# Mutations in a minibinder against a VapC family toxin

The target is a type II toxin-antitoxin system VapC family toxin from the Terrabacteria group.

Target sequence: MSKWVLDASALLVLLNREPGSDKVEEALAKGASVTAVNLSEVVAKLNDAGMPEQAIRQALGALPMTVVDFDEDLAYRAGLLRQATRGAGLSLGDRACLALAQRTGVAALTADRGWTTLKVNVSVRAVR

Starting binder sequence: MREELRRRARELFRFILDFIFDGWKKIEKLAPIDPKKAAEYEEEHSARVEELIRRLKEILRELS

Predicted complex (target, then binder):
């Protein structure tokens, strides 16, 4: 059972060993989910940095997290969040993360402190 | 104890991530110099990574 939803920035904090990685490790140990959209964002960043596909699959496959498909229900939720998060500049991936947290009733974990001030019905924690 | 298993899982998880990244650094450095040796190392490294991941999954199953 997942206790957290991670966005791409939180995963990158862990993978790049940035400040806050210990909080991401703790979230993973307690149970974490990530949308396939956010996973795709992480894959792209690692590949841009020069990691080949096999290394990327190894690194992400080692993380004890559940990858959740971006289904029609999440698409509606993420789309409807755009108006409420207007002005914060959230990407589709950001809204997908929030949508999953909303659907499951668990907190979102992010490296973007700006999320903590969003007027959305989702509990948000910052890694740093 | 479940607390000890959680500690071992966390330690193993960190080791796996470091091992993957360190191995990739070696492959990147060696590949332009000696592609055959780089390929041999990558094969050995990948097999070891898969073994470590299996061990981590076993610990996590004991926690569930």
């Amino acid at each position: 059972m997942s206790k957290w939803v991670l966005d791409a920035s939180a995963l990158l904090v862990l993978l790049n060993r940035e400040p806050g990685s210990d909080k991401v490790e703790e979230a993973l140990a307690k149970g974490a989910s990530v949308t396939a959209v956010n996973l795709s964002e992480v894959v792209a960043k690692l590949n841009d940095a020069g990691m080949p596909e096999q290394a990327i699959r190894q690194a992400l496959g080692a993380l004890p997290m559940t990858v959740v498909d971006f289904d029609e229900d999440l698409a509606y939720r993420a789309g409807l969040l755009r108006q409420a998060t207007r002005g914060a500049g959230l990407s589709l991936g950001d809204r997908a993360c929030l949508a999953l947290a909303q659907r499951t009733g668990v907190a979102a974990l992010t490296a973007d402190r700006g999320w903590t001030t969003l007027k959305v019905n989702v509990s948000v924690r910052a890694v740093r | 104890m479940r607390e000890e298993l959680r500690r071992r899982a966390r330690e193993l998880f960190r080791f796996i991530l470091d091992f993957i990244f360190d191995g990739w650094k070696k492959i990147e450095k060696l590949a332009p110099i000696d592609p055959k040796k780089a390929a041999e190392y990558e094969e050995e490294h990948s097999a070891r990574v898969e073994e470590l991941i299996r061990r981590l999954k076993e610990i996590l199953r004991e926690l569930s």

All structures and binding outcomes described here are computed predictions rather than measurements.

## Variant 1: D18->W and S46->I

Following D18->W and S46->I, the complex with the target is predicted to be less stable. In the starting binder, D18 on helix 1 forms a salt bridge with target R17, and S46 on helix 2 hydrogen-bonds to target Q54 and Q58. Replacing both with hydrophobic residues probably sacrifices these polar pairings, but the variant cannot be placed reliably on the target, and the two effects cannot be separated. The starting design remains the parent sequence, on which the next mutations are made.

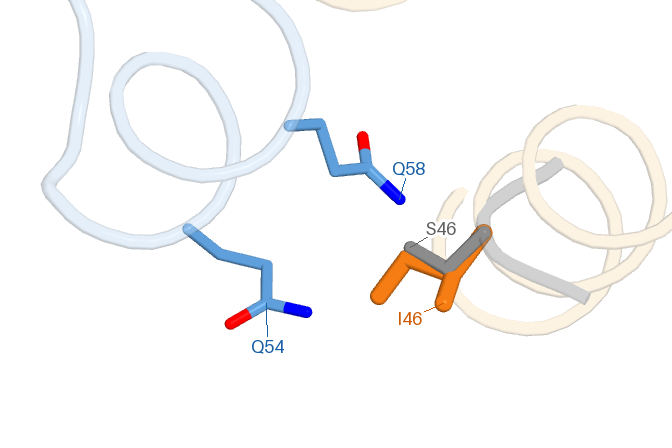
Binder mutation S46->I near target Q54 and Q58, with the old side chain in gray, the new one in orange and target residues in blue. These views use one predicted model apiece and draw its polar contacts as dashes; some don't hold up in repeat predictions, and the text doesn't count them.

## Variant 2: R10->W and F13->W

Judged against the parent sequence, the variant with R10->W and F13->W has a predicted hold that is neither firmer nor looser. On binder helix 1, R10 only grazes target E25, whereas W10 rests against E25 and L28. Binder F13 contacts target L14, E25, L28, L63 and P64, of which W13 keeps only L14 and L63. A gain at one position may offset a loss at the other. Neither mutation is kept.

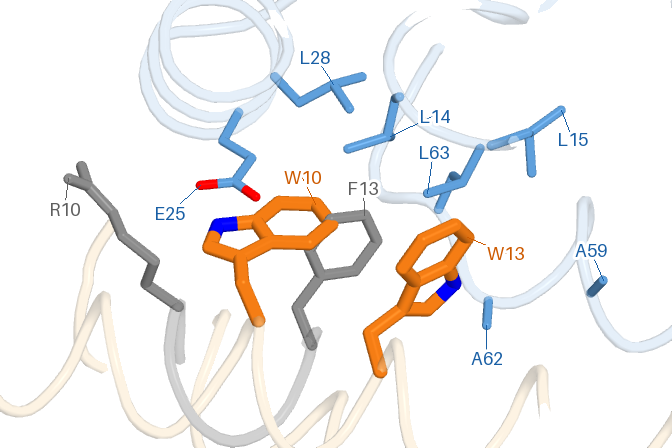
Binder mutations F13->W and R10->W with target L14, L15, E25, L28, A59, A62 and L63.

## Variant 3: F13->M

The mutation F13->M makes the binder's predicted hold much tighter. M13 retains the contacts with target L28, L63 and P64 and gives up those with L14 and E25. Nearby on helix 1, binder R10 now settles against target E25, binder R14 against target R17, and binder L17 against target A59. Flexible methionine may fit this hydrophobic patch better than a rigid aromatic ring, letting the rest of the helix sit more closely. This variant becomes the parent sequence.

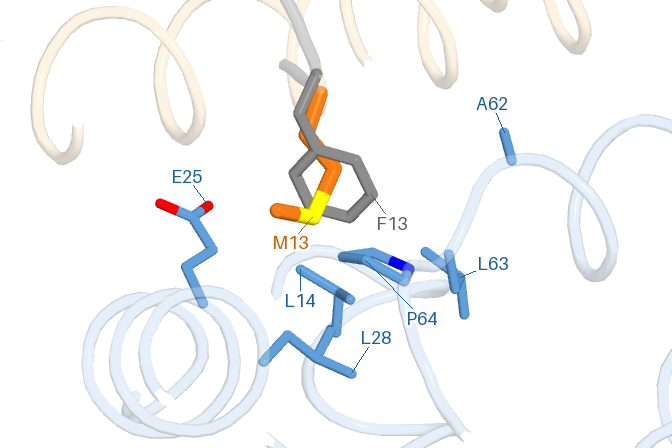
Binder mutation F13->M with target L14, E25, L28, A62, L63 and P64.

## Variant 4: I20->Q

Following I20->Q, the modelled complex is far less stable. Binder I20, on helix 1, lies against target Q58 and A59, while the glutamine variant has no dependable binding geometry. A likely reason is that an amide is costly to bury where it finds no hydrogen-bonding partner to replace water. The parent sequence keeps I20.

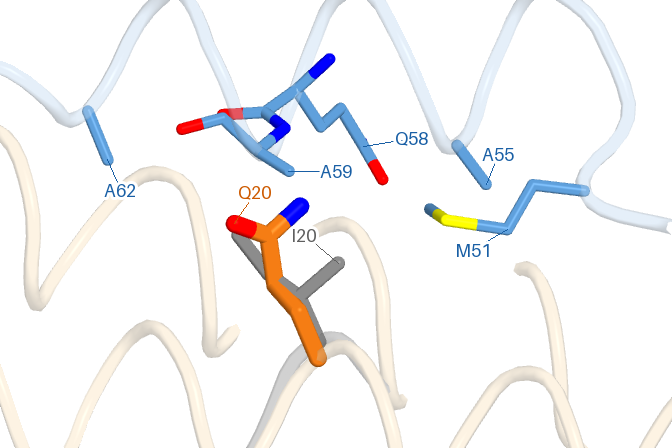
Binder mutation I20->Q with target M51, A55, Q58, A59 and A62.

## Variant 5: R14->H, L17->E and F21->Y

Compared with the parent sequence, the variant carrying R14->H, L17->E and F21->Y is expected to hold the target far more loosely. All three positions lie on binder helix 1. R14 forms a salt bridge with target E25 and a hydrogen bond to target S21, although it also sits near the positive charge of target R17. Binder L17 contacts target L14, L15, A59 and L63, and binder F21 contacts target L15 and M51.

The variant's placement is too uncertain to assign new contacts. A carboxylate in the nonpolar surroundings of binder position 17 is a plausible cause, but the loss of the arginine or the added tyrosine hydroxyl could also contribute. None of the mutations is retained.

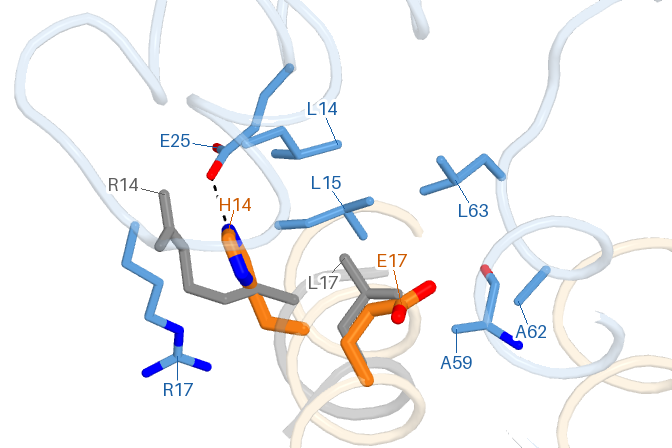
Binder mutations L17->E and R14->H with target L14, L15, R17, E25, A59, A62 and L63.

## Variant 6: I16->K and F21->L

Together, I16->K and F21->L make the predicted hold much looser. On binder helix 1, I16 only brushes target A62, while F21 covers target L15 and M51. The variant yields no trustworthy arrangement of the two chains. Lysine may bring charge too close to a nonpolar surface, and leucine may cover less of that surface than phenylalanine does. Both mutations are discarded.

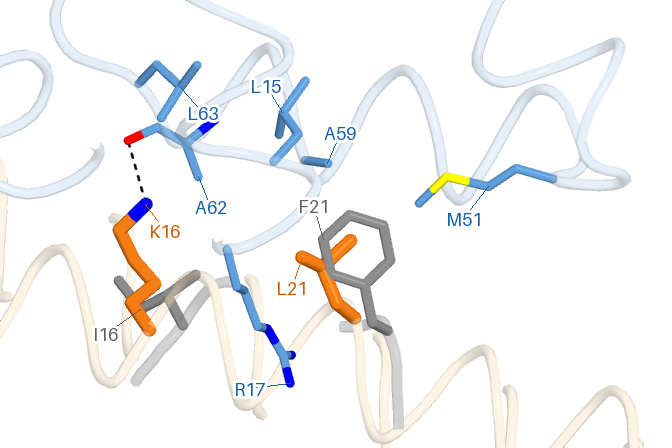
Binder mutations F21->L and I16->K with target L15, R17, M51, A59, A62 and L63.

## Variant 7: I20->L

After I20->L, the complex is predicted to be less stable. Binder L20 meets the same target residues as I20, Q58 and A59, so the contacts do not explain the decline. Shape may matter here, since leucine branches farther from the backbone than isoleucine does. The parent sequence is unchanged.

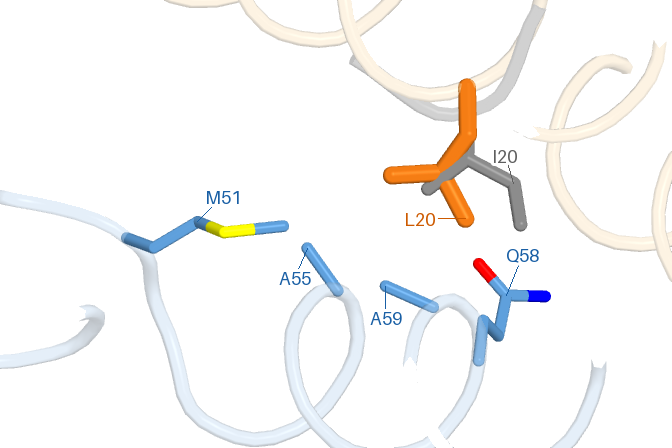
Binder mutation I20->L with target M51, A55, Q58 and A59.

## Variant 8: L17->H

Relative to the parent sequence, the L17->H variant has a far looser modelled hold. Binder L17 nestles among target L14, L15, A59 and L63. Of these, H17 keeps only L15, hydrogen-bonding to its backbone, and it also leans on target R17. Binder M13 loses its contact with target L63 as well. The new hydrogen bond apparently cannot compensate for the disrupted hydrophobic cluster, and the leucine stays.

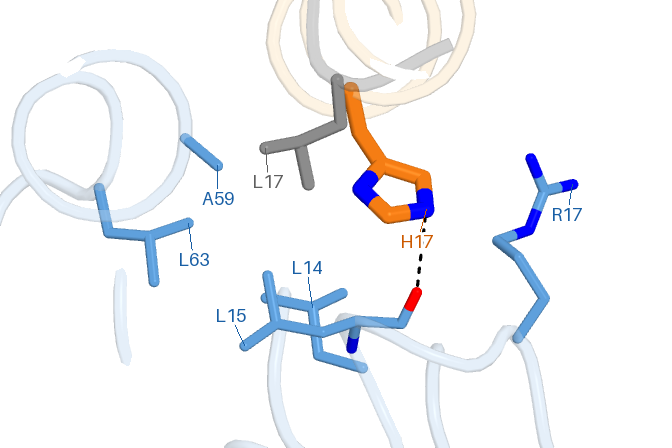
Binder mutation L17->H with target L14, L15, R17, A59 and L63.

## Variant 9: I33->T

The mutation I33->T leaves the predicted hold neither tighter nor looser. Neither side chain at this position on binder helix 1 makes a lasting contact with the target, which probably explains why the change in polarity matters so little. The mutation is not carried forward.

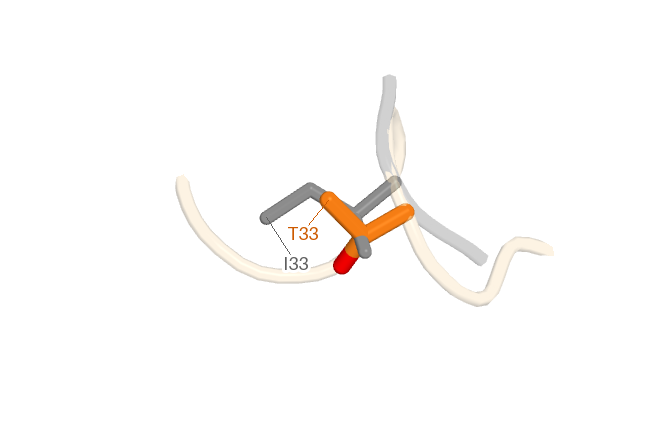
Binder mutation I33->T, with no target residue close enough to be drawn.

## Variant 10: D18->Q

Following D18->Q, the computed complex is about equally stable. The salt bridge from binder D18 to target R17 gives way to a hydrogen bond and close contact with the same arginine. Binder R14 no longer lies against target R17, which removes both a contact and a possible charge repulsion. These changes appear to balance, and the parent sequence keeps D18.

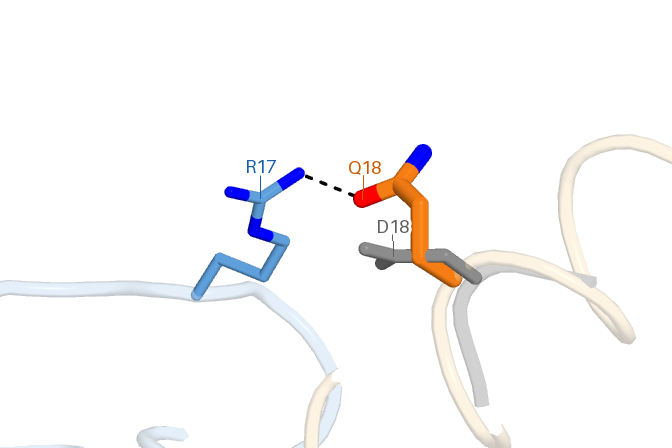
Binder mutation D18->Q with target R17.

## Variant 11: R6->E, S46->N and L60->V

Judged against the parent sequence, the variant with R6->E, S46->N and L60->V has a firmer predicted hold. On binder helix 1, R6 scarcely reaches target K30, whereas E6 rests against it, replacing a like charge with an opposite one. On helix 2, S46 hydrogen-bonds only to target Q58 in this parent, and the longer N46 reaches both Q54 and Q58. Binder V60 preserves the contact of L60 with target P64.

Elsewhere, binder F21 gains a contact with target A59, and binder H45 gains a hydrogen bond to target Q58. Better charge matching and added hydrogen bonding may both help, though no single mutation can be credited. All three enter the parent sequence.

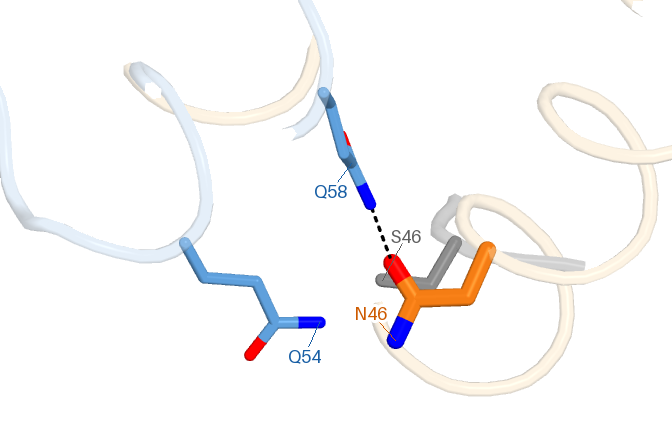
Binder mutation S46->N with target Q54 and Q58.

## Variant 12: I20->V and I53->H

The combination of I20->V and I53->H tightens the predicted hold. Binder V20 is smaller than isoleucine but similarly branched, and it still meets target Q58 and A59. On helix 2, I53 contacts only target A62, whereas H53 lies along Q58, G61 and A62 and hydrogen-bonds to the Q58 backbone.

Binder E6 now forms a salt bridge with target K30, and binder I16 and L17 both gain contact with target A62. In exchange, binder L17 loses target L15, and binder F21 loses target A59. Histidine may anchor helix 2 while valine allows a small adjustment of helix 1, but their contributions are not isolated. Both mutations are carried forward.

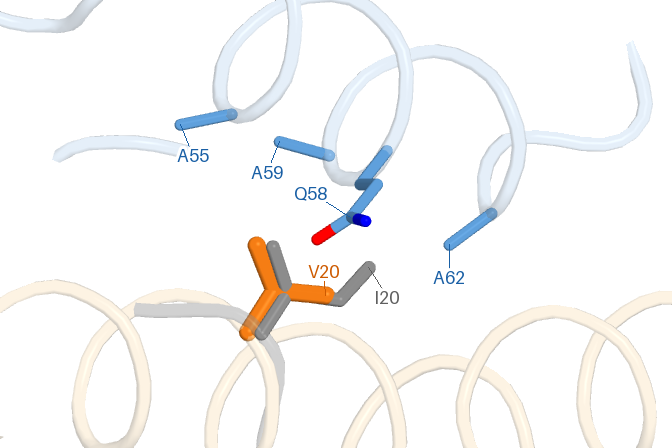
Binder mutation I20->V with target A55, Q58, A59 and A62.

## Variant 13: S64->D

With S64->D, the complex is expected to be about as stable as before. This residue lies in a loop at the binder's C terminus, where neither serine nor aspartate engages the target consistently. The added charge seems to have no partner, and the parent sequence retains S64.

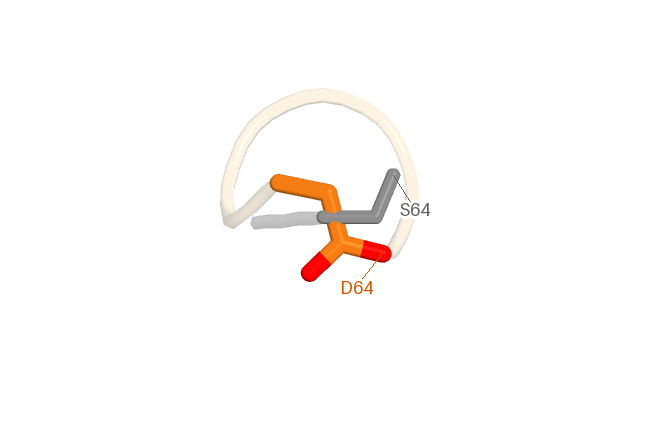
Binder mutation S64->D, with no target residue near enough to be shown.

## Variant 14: R2->A, E6->K and N46->D

Set against the parent sequence, the variant with R2->A, E6->K and N46->D has a looser predicted hold. Binder position 2 makes no persistent target contact as either residue. Binder E6 touches target A29 and pairs with target K30, and K6 does neither, plausibly because the two lysines repel. Binder D46 keeps the hydrogen bond to target Q58 and adds one to Q54.

Contacts also shift along helix 1. Binder M13 trades target P64 for L14, and binder R14 and V20 gain contact with target E25 and A55, respectively. Binder L17 loses target A62, and binder W24 loses target Q54. The charge reversal at position 6 is a reasonable suspect, but it is not tested alone. The mutations are dropped.

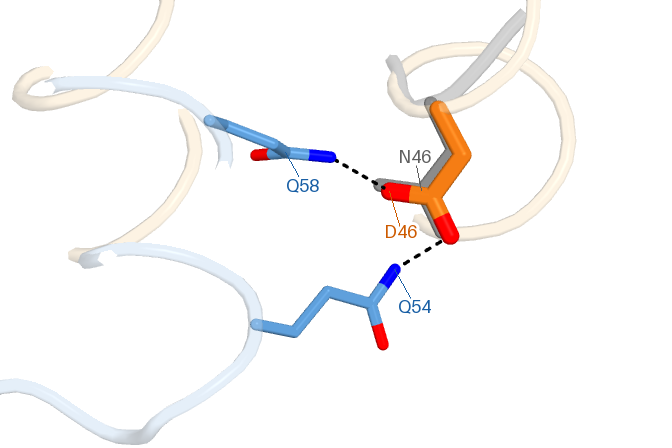
Binder mutation N46->D with target Q54 and Q58.

## Variant 15: F21->L

On its own, F21->L loosens the modelled hold. Both side chains contact target M51, so no lost partner accounts for the result. The broad aromatic ring may cover the methionine better than leucine can. This mutation may therefore have contributed to the decline in variant 6, although the parent differs. The binder keeps F21.

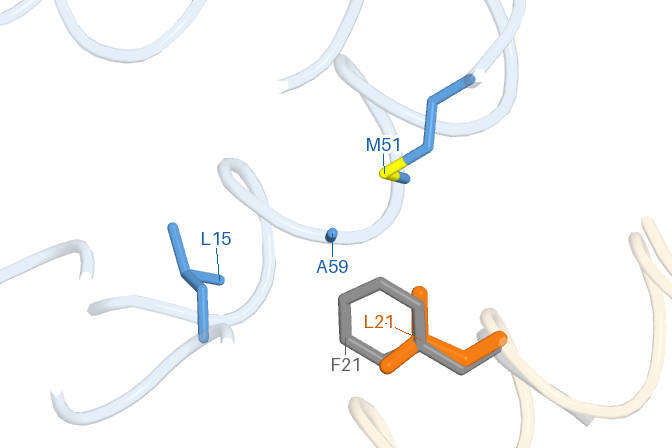
Binder mutation F21->L with target L15, M51 and A59.

## Variant 16: E42->R

Following E42->R, the predicted stability of the complex is essentially unchanged. At this position on binder helix 2, both glutamate and arginine only skim target Q54. Such a marginal contact with a neutral residue probably makes the sign of the charge unimportant. The mutation is not adopted.

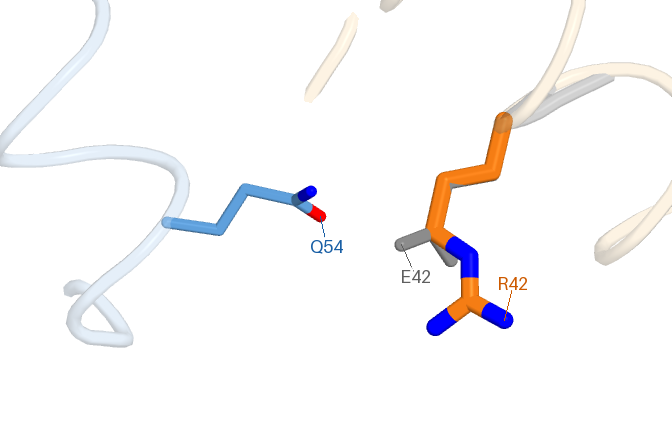
Binder mutation E42->R with target Q54.

## The resulting design and what the predictions favor

The best design overall is variant 12, which carries R6->E, F13->M, I20->V, S46->N, I53->H and L60->V. It is predicted to bind far better than the starting design, and its interface is modelled with confidence.

Final binder sequence: MREELERRARELMRFILDFVFDGWKKIEKLAPIDPKKAAEYEEEHNARVEELHRRLKEIVRELS

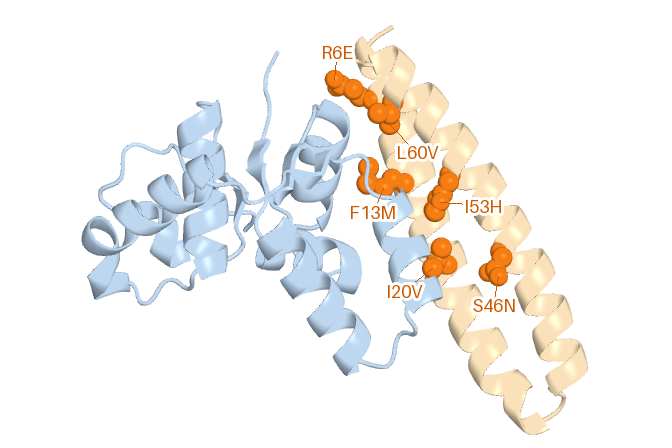
The whole final complex, with the target in pale blue, the binder in pale orange and the side chains that differ from the start as orange spheres.

The predictions favor a hydrophobic stripe on binder helix 1, with a particular shape at each position. Flexible methionine suits position 13, against target L28, L63 and P64, and leucine suits position 17, against target L14, A59, A62 and L63. Position 20 favors a beta-branched residue, isoleucine or valine, beside target Q58 and A59. Position 21 favors phenylalanine against target M51, and binder W24 extends the stripe to target P52, Q54 and A55.

Around this stripe, the favored design pairs binder E6, R14 and D18 with the opposite charges of target K30, E25 and R17, although glutamine serves about as well at position 18. Target Q58 is a hub for hydrogen bonds from binder W24, H45, N46 and H53, while binder L56 and V60 cover target A62 and P64. Support for binder E6, V20, N46, H53 and V60 comes only from combined mutations, and the changes tried at positions 33, 42 and 64 make little difference.

The predictions disfavor polar side chains at binder positions 17 and 20, and leucine at 20 or 21. With less certainty, because the mutations come in groups, they also disfavor lysine at 6 or 16 and hydrophobic replacement of both polar residues at 18 and 46.